Q: The target is an excisionase-family DNA binding domain-containing protein from Actinomycetes: MTQMAQPARVLYAVTEAMAMLNLSRSQIYELIRSDRLLTVTVGRRRLVPAESITAYVARLVAEAGHGHAA

The starting nanobody, numbered sequentially, is: DVQLVESGGGSVQAGGSLRLSCAASGRTSIIWVMAWFRQAPGKEREFVVAIIRSVGLTSYADSVKGRFTISVDNAKDTVYLQMNSLKPEDTAVYYCAAFELGPGSGKLYYYWGLGTQVTVSS

Modelled complex:
């Protein structure tokens, strides 16, 4: 089977993170405030690194998978 | 509903390779994230890797980084786990998981396969 590589994006807009994580704007900013979703500033824009998104997703699904051990 | 079927498990010597497949069927358009977990005898199930289907972003457990690679074929609703440089510590039942974000209150629904055995002997 052929592995399908995608070009790596390293930074995402907050609205893109909202869509990927299915979270409201206030939920995203709560994660930012509590340091559960790290962000950077590039110029005047707050951006979300890909690693922040994947770390959050990994924590979320790992917790669900651990609790689903029954 | 989503059904998941793993395949590709087996026995190999340390240093060898195996490739696992997980085919999804049913309501596959609702799948947000696909993941692999594993469970060794007497241990709790542990996270191995996840991929966000829409963008291809991945996250690996530290114990498998650099040795395991997840990939997805969205046309076939199938994910693959290429496992290289296998170690006896990788011996486990490997489970495919799919995650759906529910509408509204942010509920996370998840679906599990039955698992496929991987055995790595020294």
């Amino acid at each position: 089977m052929t592995q399908m590589a995608q070009p790596a994006r390293v930074l995402y807009a907050v609205t893109e993170a909202m869509a990927m994580l299915n979270l409201s704007r206030s939920q995203i900013y709560e994660l930012i405030r509590s340091d559960r979703l790290l962000t950077v500033t590039v110029g005047r824009r707050r951006l979300v690194p890909a690693e922040s998104i994947t770390a959050y997703v990994a924590r979320l699904v790992a917790e669900a998978g651990h609790g689903h051990a029954a | 509903d989503v059904q998941l079927v793993e395949s590709g498990g087996g026995s190999v010597q340390a240093g060898g390779s195996l490739r696992l497949s997980c085919a999804a069927s049913g309501r596959t358009s609702i799948i947000w994230v696909m993941a692999w977990f594993r469970q060794a005898p007497g241990k709790e199930r542990e996270f191995v890797v996840a991929i966000i289907r829409s963008v291809g972003l991945t996250s690996y457990a530290d114990s498998v980084k650099g040795r395991f690679t997840i990939s997805v074929d969205n046309a076939k609703d199938t994910v693959y786990l290429q496992m290289n440089s296998l170690k006896p510590e990788d011996t486990a039942v490997y489970y495919c998981a799919a995650f759906e974000l529910g509408p509204g209150s942010g509920k996370l629904y998840y679906y599990w396969g039955l698992g496929t055995q991987v055995t790595v002997s020294s």

A: All structures and binding effects here are computed estimates, untested by experiment.

Q: L101P edits a CDR3 leucine resting against target Asn22. Would it improve predicted binding?

A: No, it's a lateral change. Proline still meets Asn22, and binder Ser105 reaches target Gln27. Leucine itself seems dispensable.

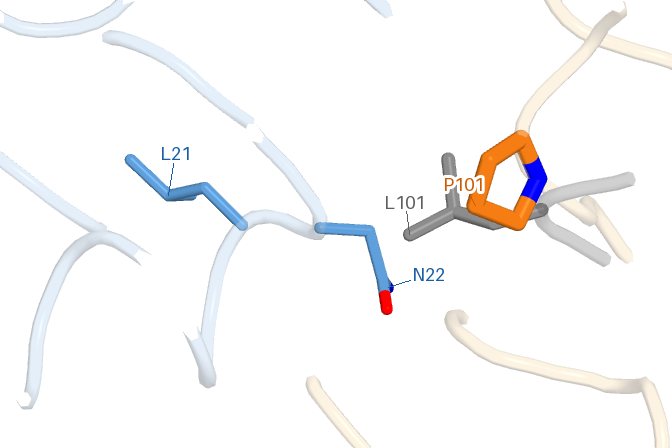
L101P beside target Leu21 and Asn22, with the old side chain gray, the new orange and the target blue. In every panel, a dashed line is a polar contact in that particular model; the text follows the consensus of the predictions, so the two can differ.

Q: In V33E+T58N, the CDR1 valine touches target Val57 and the CDR2 threonine grazes target Thr54. How does it stack up?

A: Far behind, with no reliable binding pose predicted. Charge beside a hydrophobic valine may be costly, though the edits aren't separated.

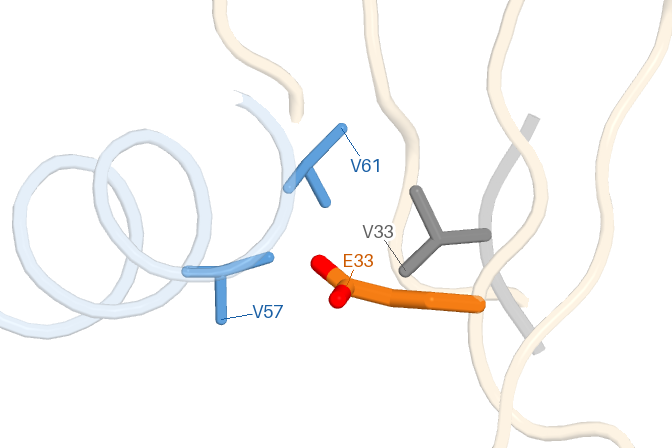
V33E with target Val57 and Val61.

Q: L57A shortens a CDR2 leucine touching target Tyr12, Ala50 and Thr54. If built, would it beat the current lead?

A: Probably not; it's predicted to fall short. Alanine retains only Thr54. Binder Gly102 gains a backbone hydrogen bond to target Asn22, but that apparently cannot replace leucine's reach.

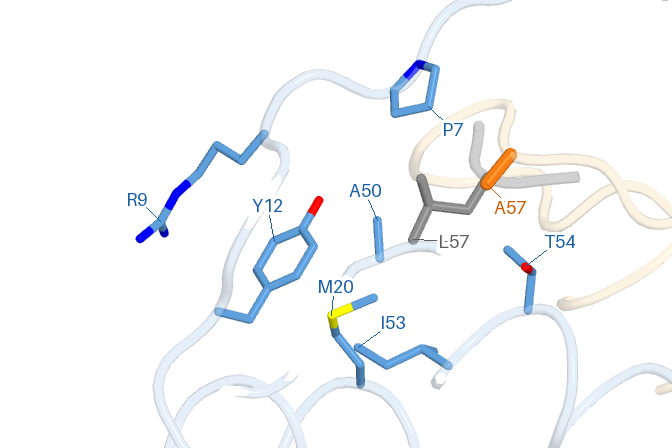
L57A with target Tyr12, Ala50 and Thr54.

Q: F99G+Y110T replaces CDR3 rings lying against target Val61 and against target Ala64 and His68, respectively. Would switching help?

A: No, it's a large predicted setback, with no dependable pose. Removing both rings plausibly strips too much cover from the target helix.

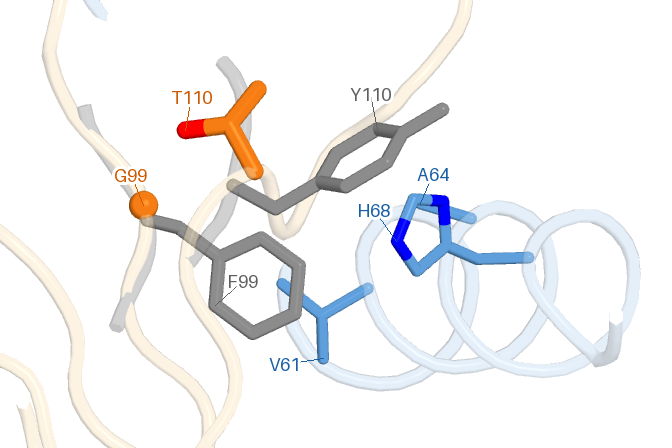
Y110T and F99G, overlaid, with target Val61, Ala64 and His68.

Q: S59I+F99M+Y110Q changes those same rings and a CDR2 serine touching target Thr54. How does it compare?

A: Far behind in the predictions, again without a trustworthy pose. Flexible chains may substitute poorly for the rings, but any of these edits could be responsible.

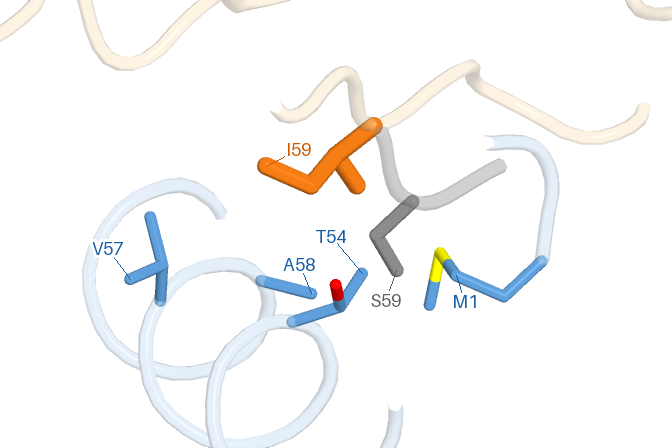
S59I with target Thr54, Val57 and Ala58.

Q: Y110R alone replaces the tyrosine against target Ala64 and His68. Would it beat the current lead?

A: Most likely, yes, and it becomes the current lead. Arginine hydrogen-bonds to Ala64's backbone, suggesting that a long, positive donor suits the helix end, where carbonyls are exposed. Binder Phe37 gains target Val61, while binder Val33 loses target Val57.

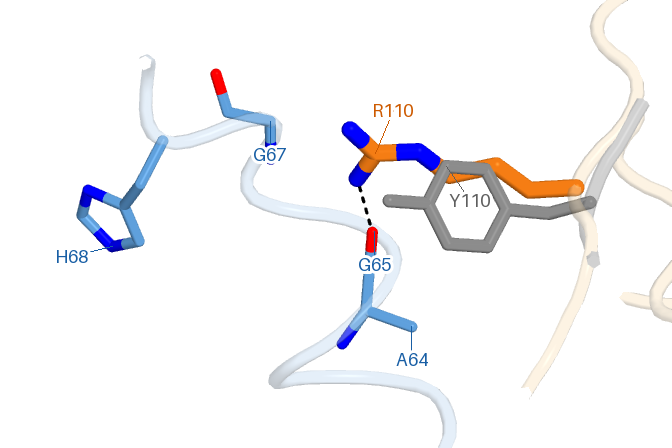
Y110R with target Ala64, Gly65, Gly67 and His68.

Q: R110K replaces that arginine bonded to target Ala64. Would it be an improvement?

A: No, the predicted change is lateral, so arginine stays. Lysine keeps the bond and also leans against Ala64; either donor seems to serve.

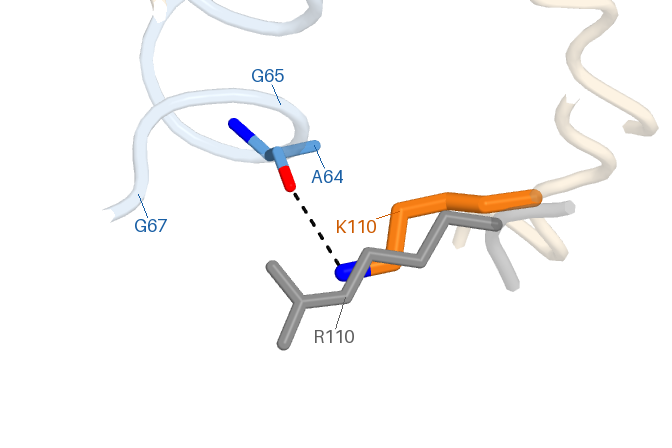
R110K with target Ala64, Gly65 and Gly67.

Q: T58A trims the binder threonine skimming target Thr54. How does it stack up?

A: Roughly level in the model, so it isn't kept. Alanine is equally peripheral, suggesting that the threonine adds little. Binder Val33 regains target Val57.

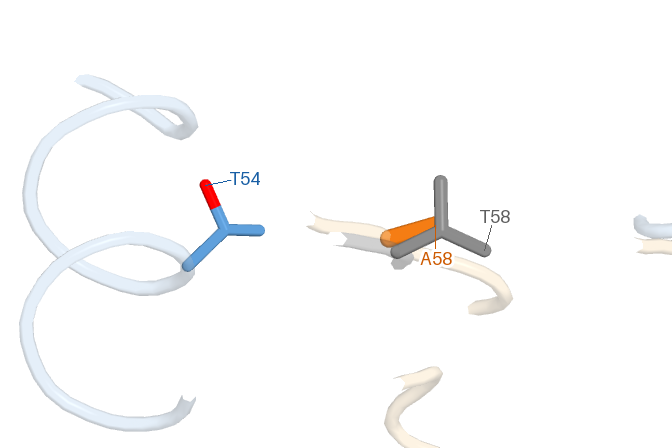
T58A with target Thr54.

Q: L108F enlarges a CDR3 leucine nestled against target Leu60, Val61 and Ala64. Would it bind better?

A: Probably not; it's expected to fall short. Phenylalanine keeps only Leu60, and binder Trp32, Val33 and Phe99 lose target Leu60, Val61 and Ala64, respectively. The rigid ring may disrupt its neighbors' fit.

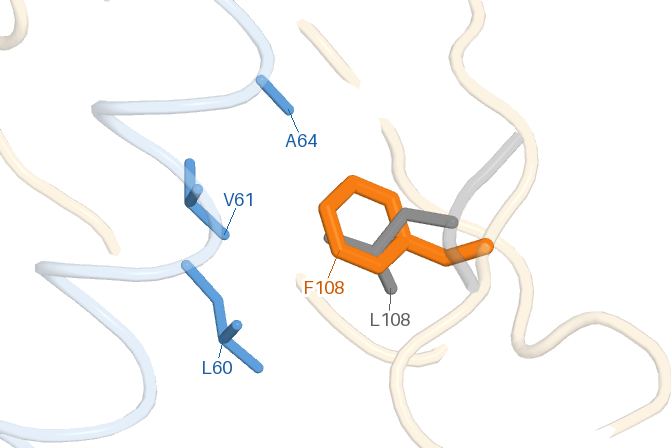
L108F with target Leu60, Val61 and Ala64.

Q: T58A+S59Q+R110K edits the threonine near target Thr54, the serine touching it, and the arginine bonded to target Ala64. Would switching help?

A: Yes, it's a predicted improvement, and all three edits carry forward. Glutamine hydrogen-bonds to Thr54 and reaches target Ala58, lysine keeps the Ala64 bond, and the new alanine stays peripheral. The other edits were each neutral alone, which points toward glutamine's longer polar chain, though it isn't tested by itself.

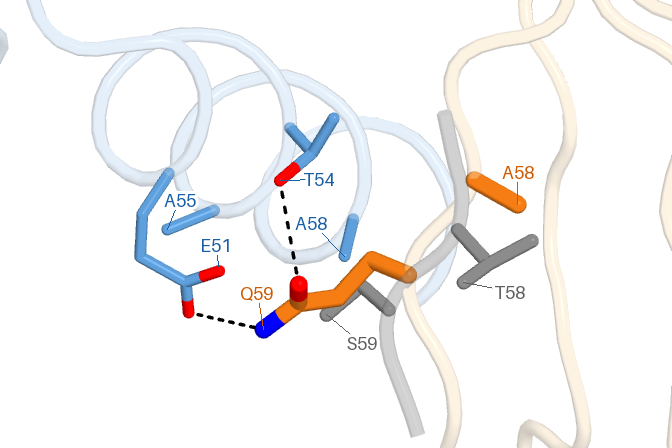
S59Q and T58A with target Thr54, Ala55 and Ala58.

Q: F99W+L108Q changes the phenylalanine on target Val61 and the leucine on target Leu60. How does it compare with the current lead?

A: Far behind, with no convincing pose predicted. A larger ring could crowd this hydrophobic patch, or a polar amide could suit it poorly.

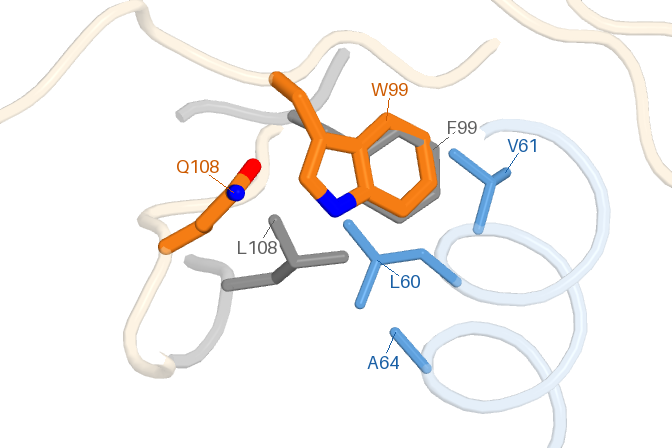
F99W and L108Q with target Leu60, Val61 and Ala64.

Q: V55I+A58R+Q59L edits the CDR2 valine on target Met20, the alanine near target Thr54, and the glutamine bonded to Thr54. Would it come out ahead?

A: Probably not; it's predicted to fall far short. Isoleucine keeps Met20, arginine finds no stable partner, and leucine touches target Thr54, Val57 and Ala58 but cannot hydrogen-bond. Binder Val33, Phe47 and Leu57 also lose contacts, so the damage may be shared.

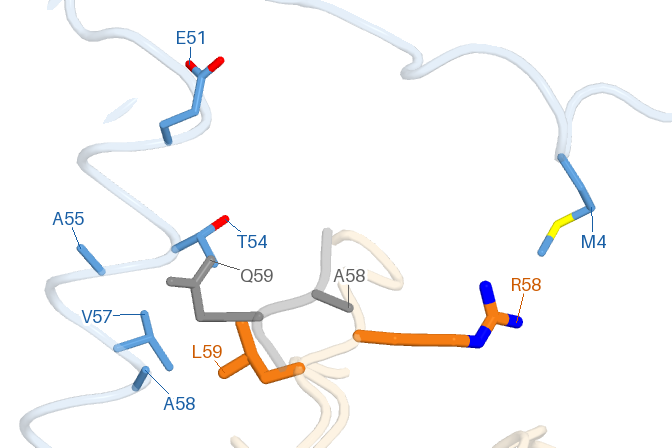
Q59L and A58R with target Thr54, Val57 and Ala58.

Q: Q59L+F99W replaces that glutamine and the phenylalanine on target Val61. Would it improve binding?

A: No, it's a large predicted setback, and no credible pose emerges. Each edit has appeared in another poor combination, so both the lost polar group and the added bulk are suspects.

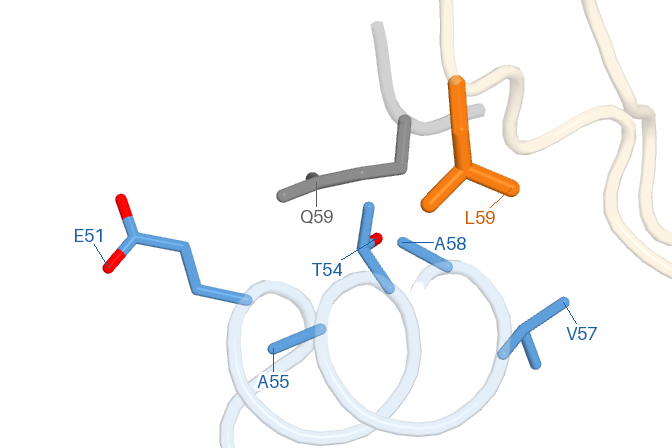
Q59L with target Thr54, Val57 and Ala58.

Q: I52Q+G56D+L108P changes the CDR2 isoleucine on target Val57, a glycine brushing target Ala5 and Gln6, and the leucine on target Leu60. How does it stack up?

A: Far behind, and modeled in a different pose. Glutamine touches Val57 and bonds to target Thr54's backbone, aspartate has no lasting contact, and proline meets target Ala64 instead. Losing the branched hydrophobic chains may unseat the binder.

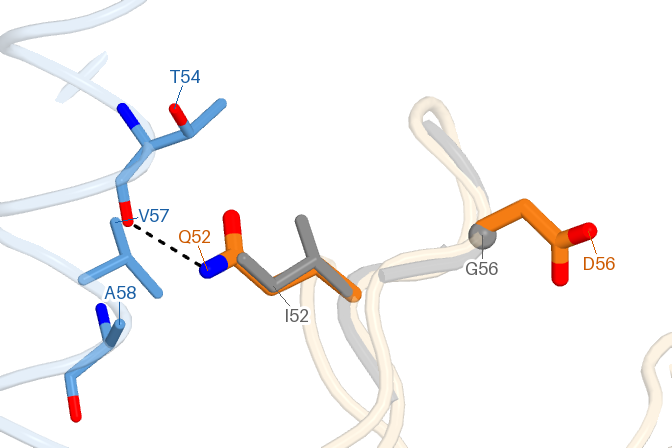
I52Q and G56D, overlaid, with target Thr54, Val57 and Ala58.

Q: I51Y+L108R edits a CDR2 isoleucine grazing target Ala5 and the leucine on target Leu60. Would it beat the current lead?

A: Probably not; it's expected to fall far short. Tyrosine only brushes target Gln3, arginine scarcely meets Leu60, and binder Trp32 loses its hydrogen bond to target Met20's backbone. Charge may suit this patch badly, though tyrosine could contribute.

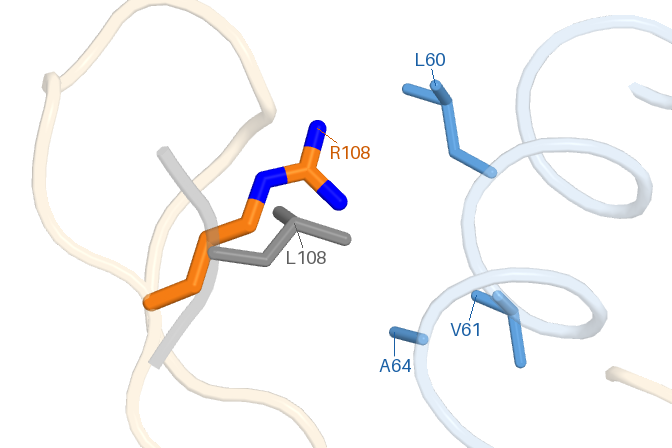
L108R with target Leu60, Val61 and Ala64.

Q: I52N+L108V changes the isoleucine on target Val57 and the leucine on target Leu60. Would switching help?

A: No, it's a predicted setback. Asparagine still touches Val57, but valine only skims Leu60 and target Ala64. The pose shifts, with CDR3 gaining contacts at target Leu21 and Asn22 while binder Phe37 and Phe47 lose target Val61. Valine may be too short, or asparagine too polar.

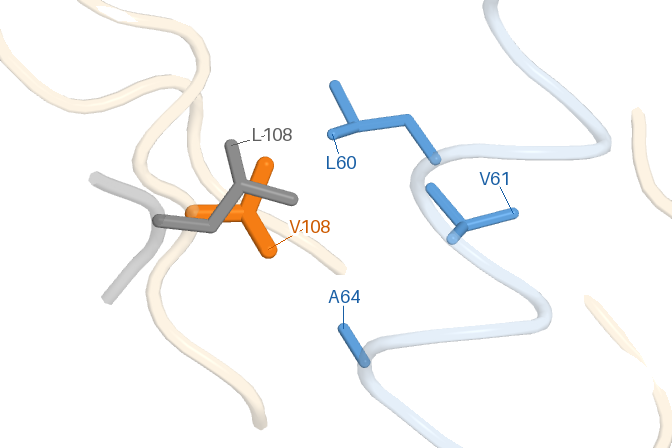
L108V with target Leu60, Val61 and Ala64.

Q: E100I+L101Y edits a CDR3 glutamate with no steady partner and the leucine against target Asn22. How does it compare?

A: Ahead in the predictions, and both edits are kept. Isoleucine also lacks a steady partner, but tyrosine's backbone hydrogen-bonds to Asn22. Binder Pro103 gains target Leu23 and Leu60, and binder Leu108 gains target Ala64. The loop may settle better, though neither edit can be credited alone.

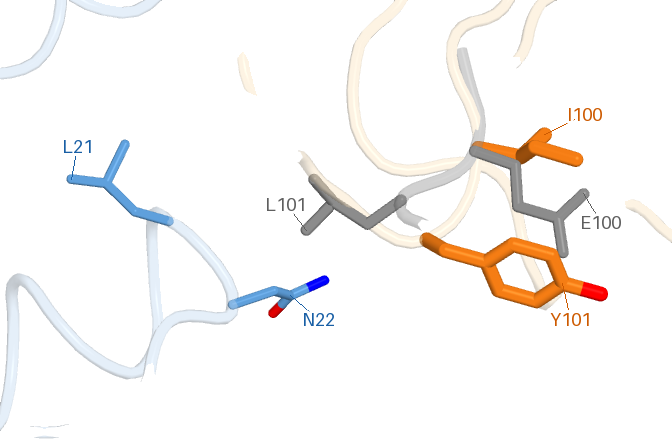
L101Y and E100I with target Leu21 and Asn22.

Q: Which design is best overall?

A: That one, carrying T58A+S59Q+E100I+L101Y+Y110K. It is predicted to bind far better than the start, with a confidently modeled interface: DVQLVESGGGSVQAGGSLRLSCAASGRTSIIWVMAWFRQAPGKEREFVVAIIRSVGLAQYADSVKGRFTISVDNAKDTVYLQMNSLKPEDTAVYYCAAFIYGPGSGKLYKYWGLGTQVTVSS

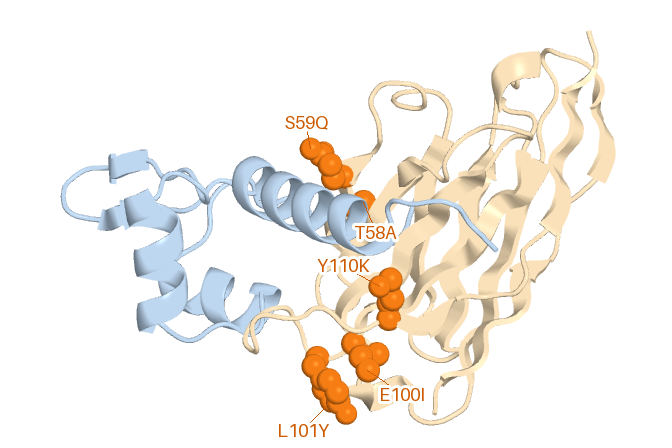
The final complex, target pale blue and binder pale orange, with side chains that differ from the start as orange spheres.

Q: What does this target want from a binder?

A: The predictions favor hydrophobic cover along the target helix bearing Val57, Leu60 and Val61. Binder Trp32, Val33, Ile52, Phe99 and Leu108 supply it, with framework Phe37 and Phe47. Binder Leu57 needs its length to reach target Tyr12.

Polar contacts are favored around the edges. Arginine or lysine at binder position 110 bonds to target Ala64's backbone, and the CDR3 backbone bonds to target Asn22 and Gln27. Glutamine at binder position 59 appears to suit target Thr54, although the final model shows contact without that hydrogen bond.

The predictions disfavor alanine at binder position 57 and phenylalanine at 108. Less certainly, because these edits come only in combinations, they argue against replacing binder Phe99, shrinking Leu108, putting leucine at 59, or placing polar or charged side chains at 33, 52 or 108.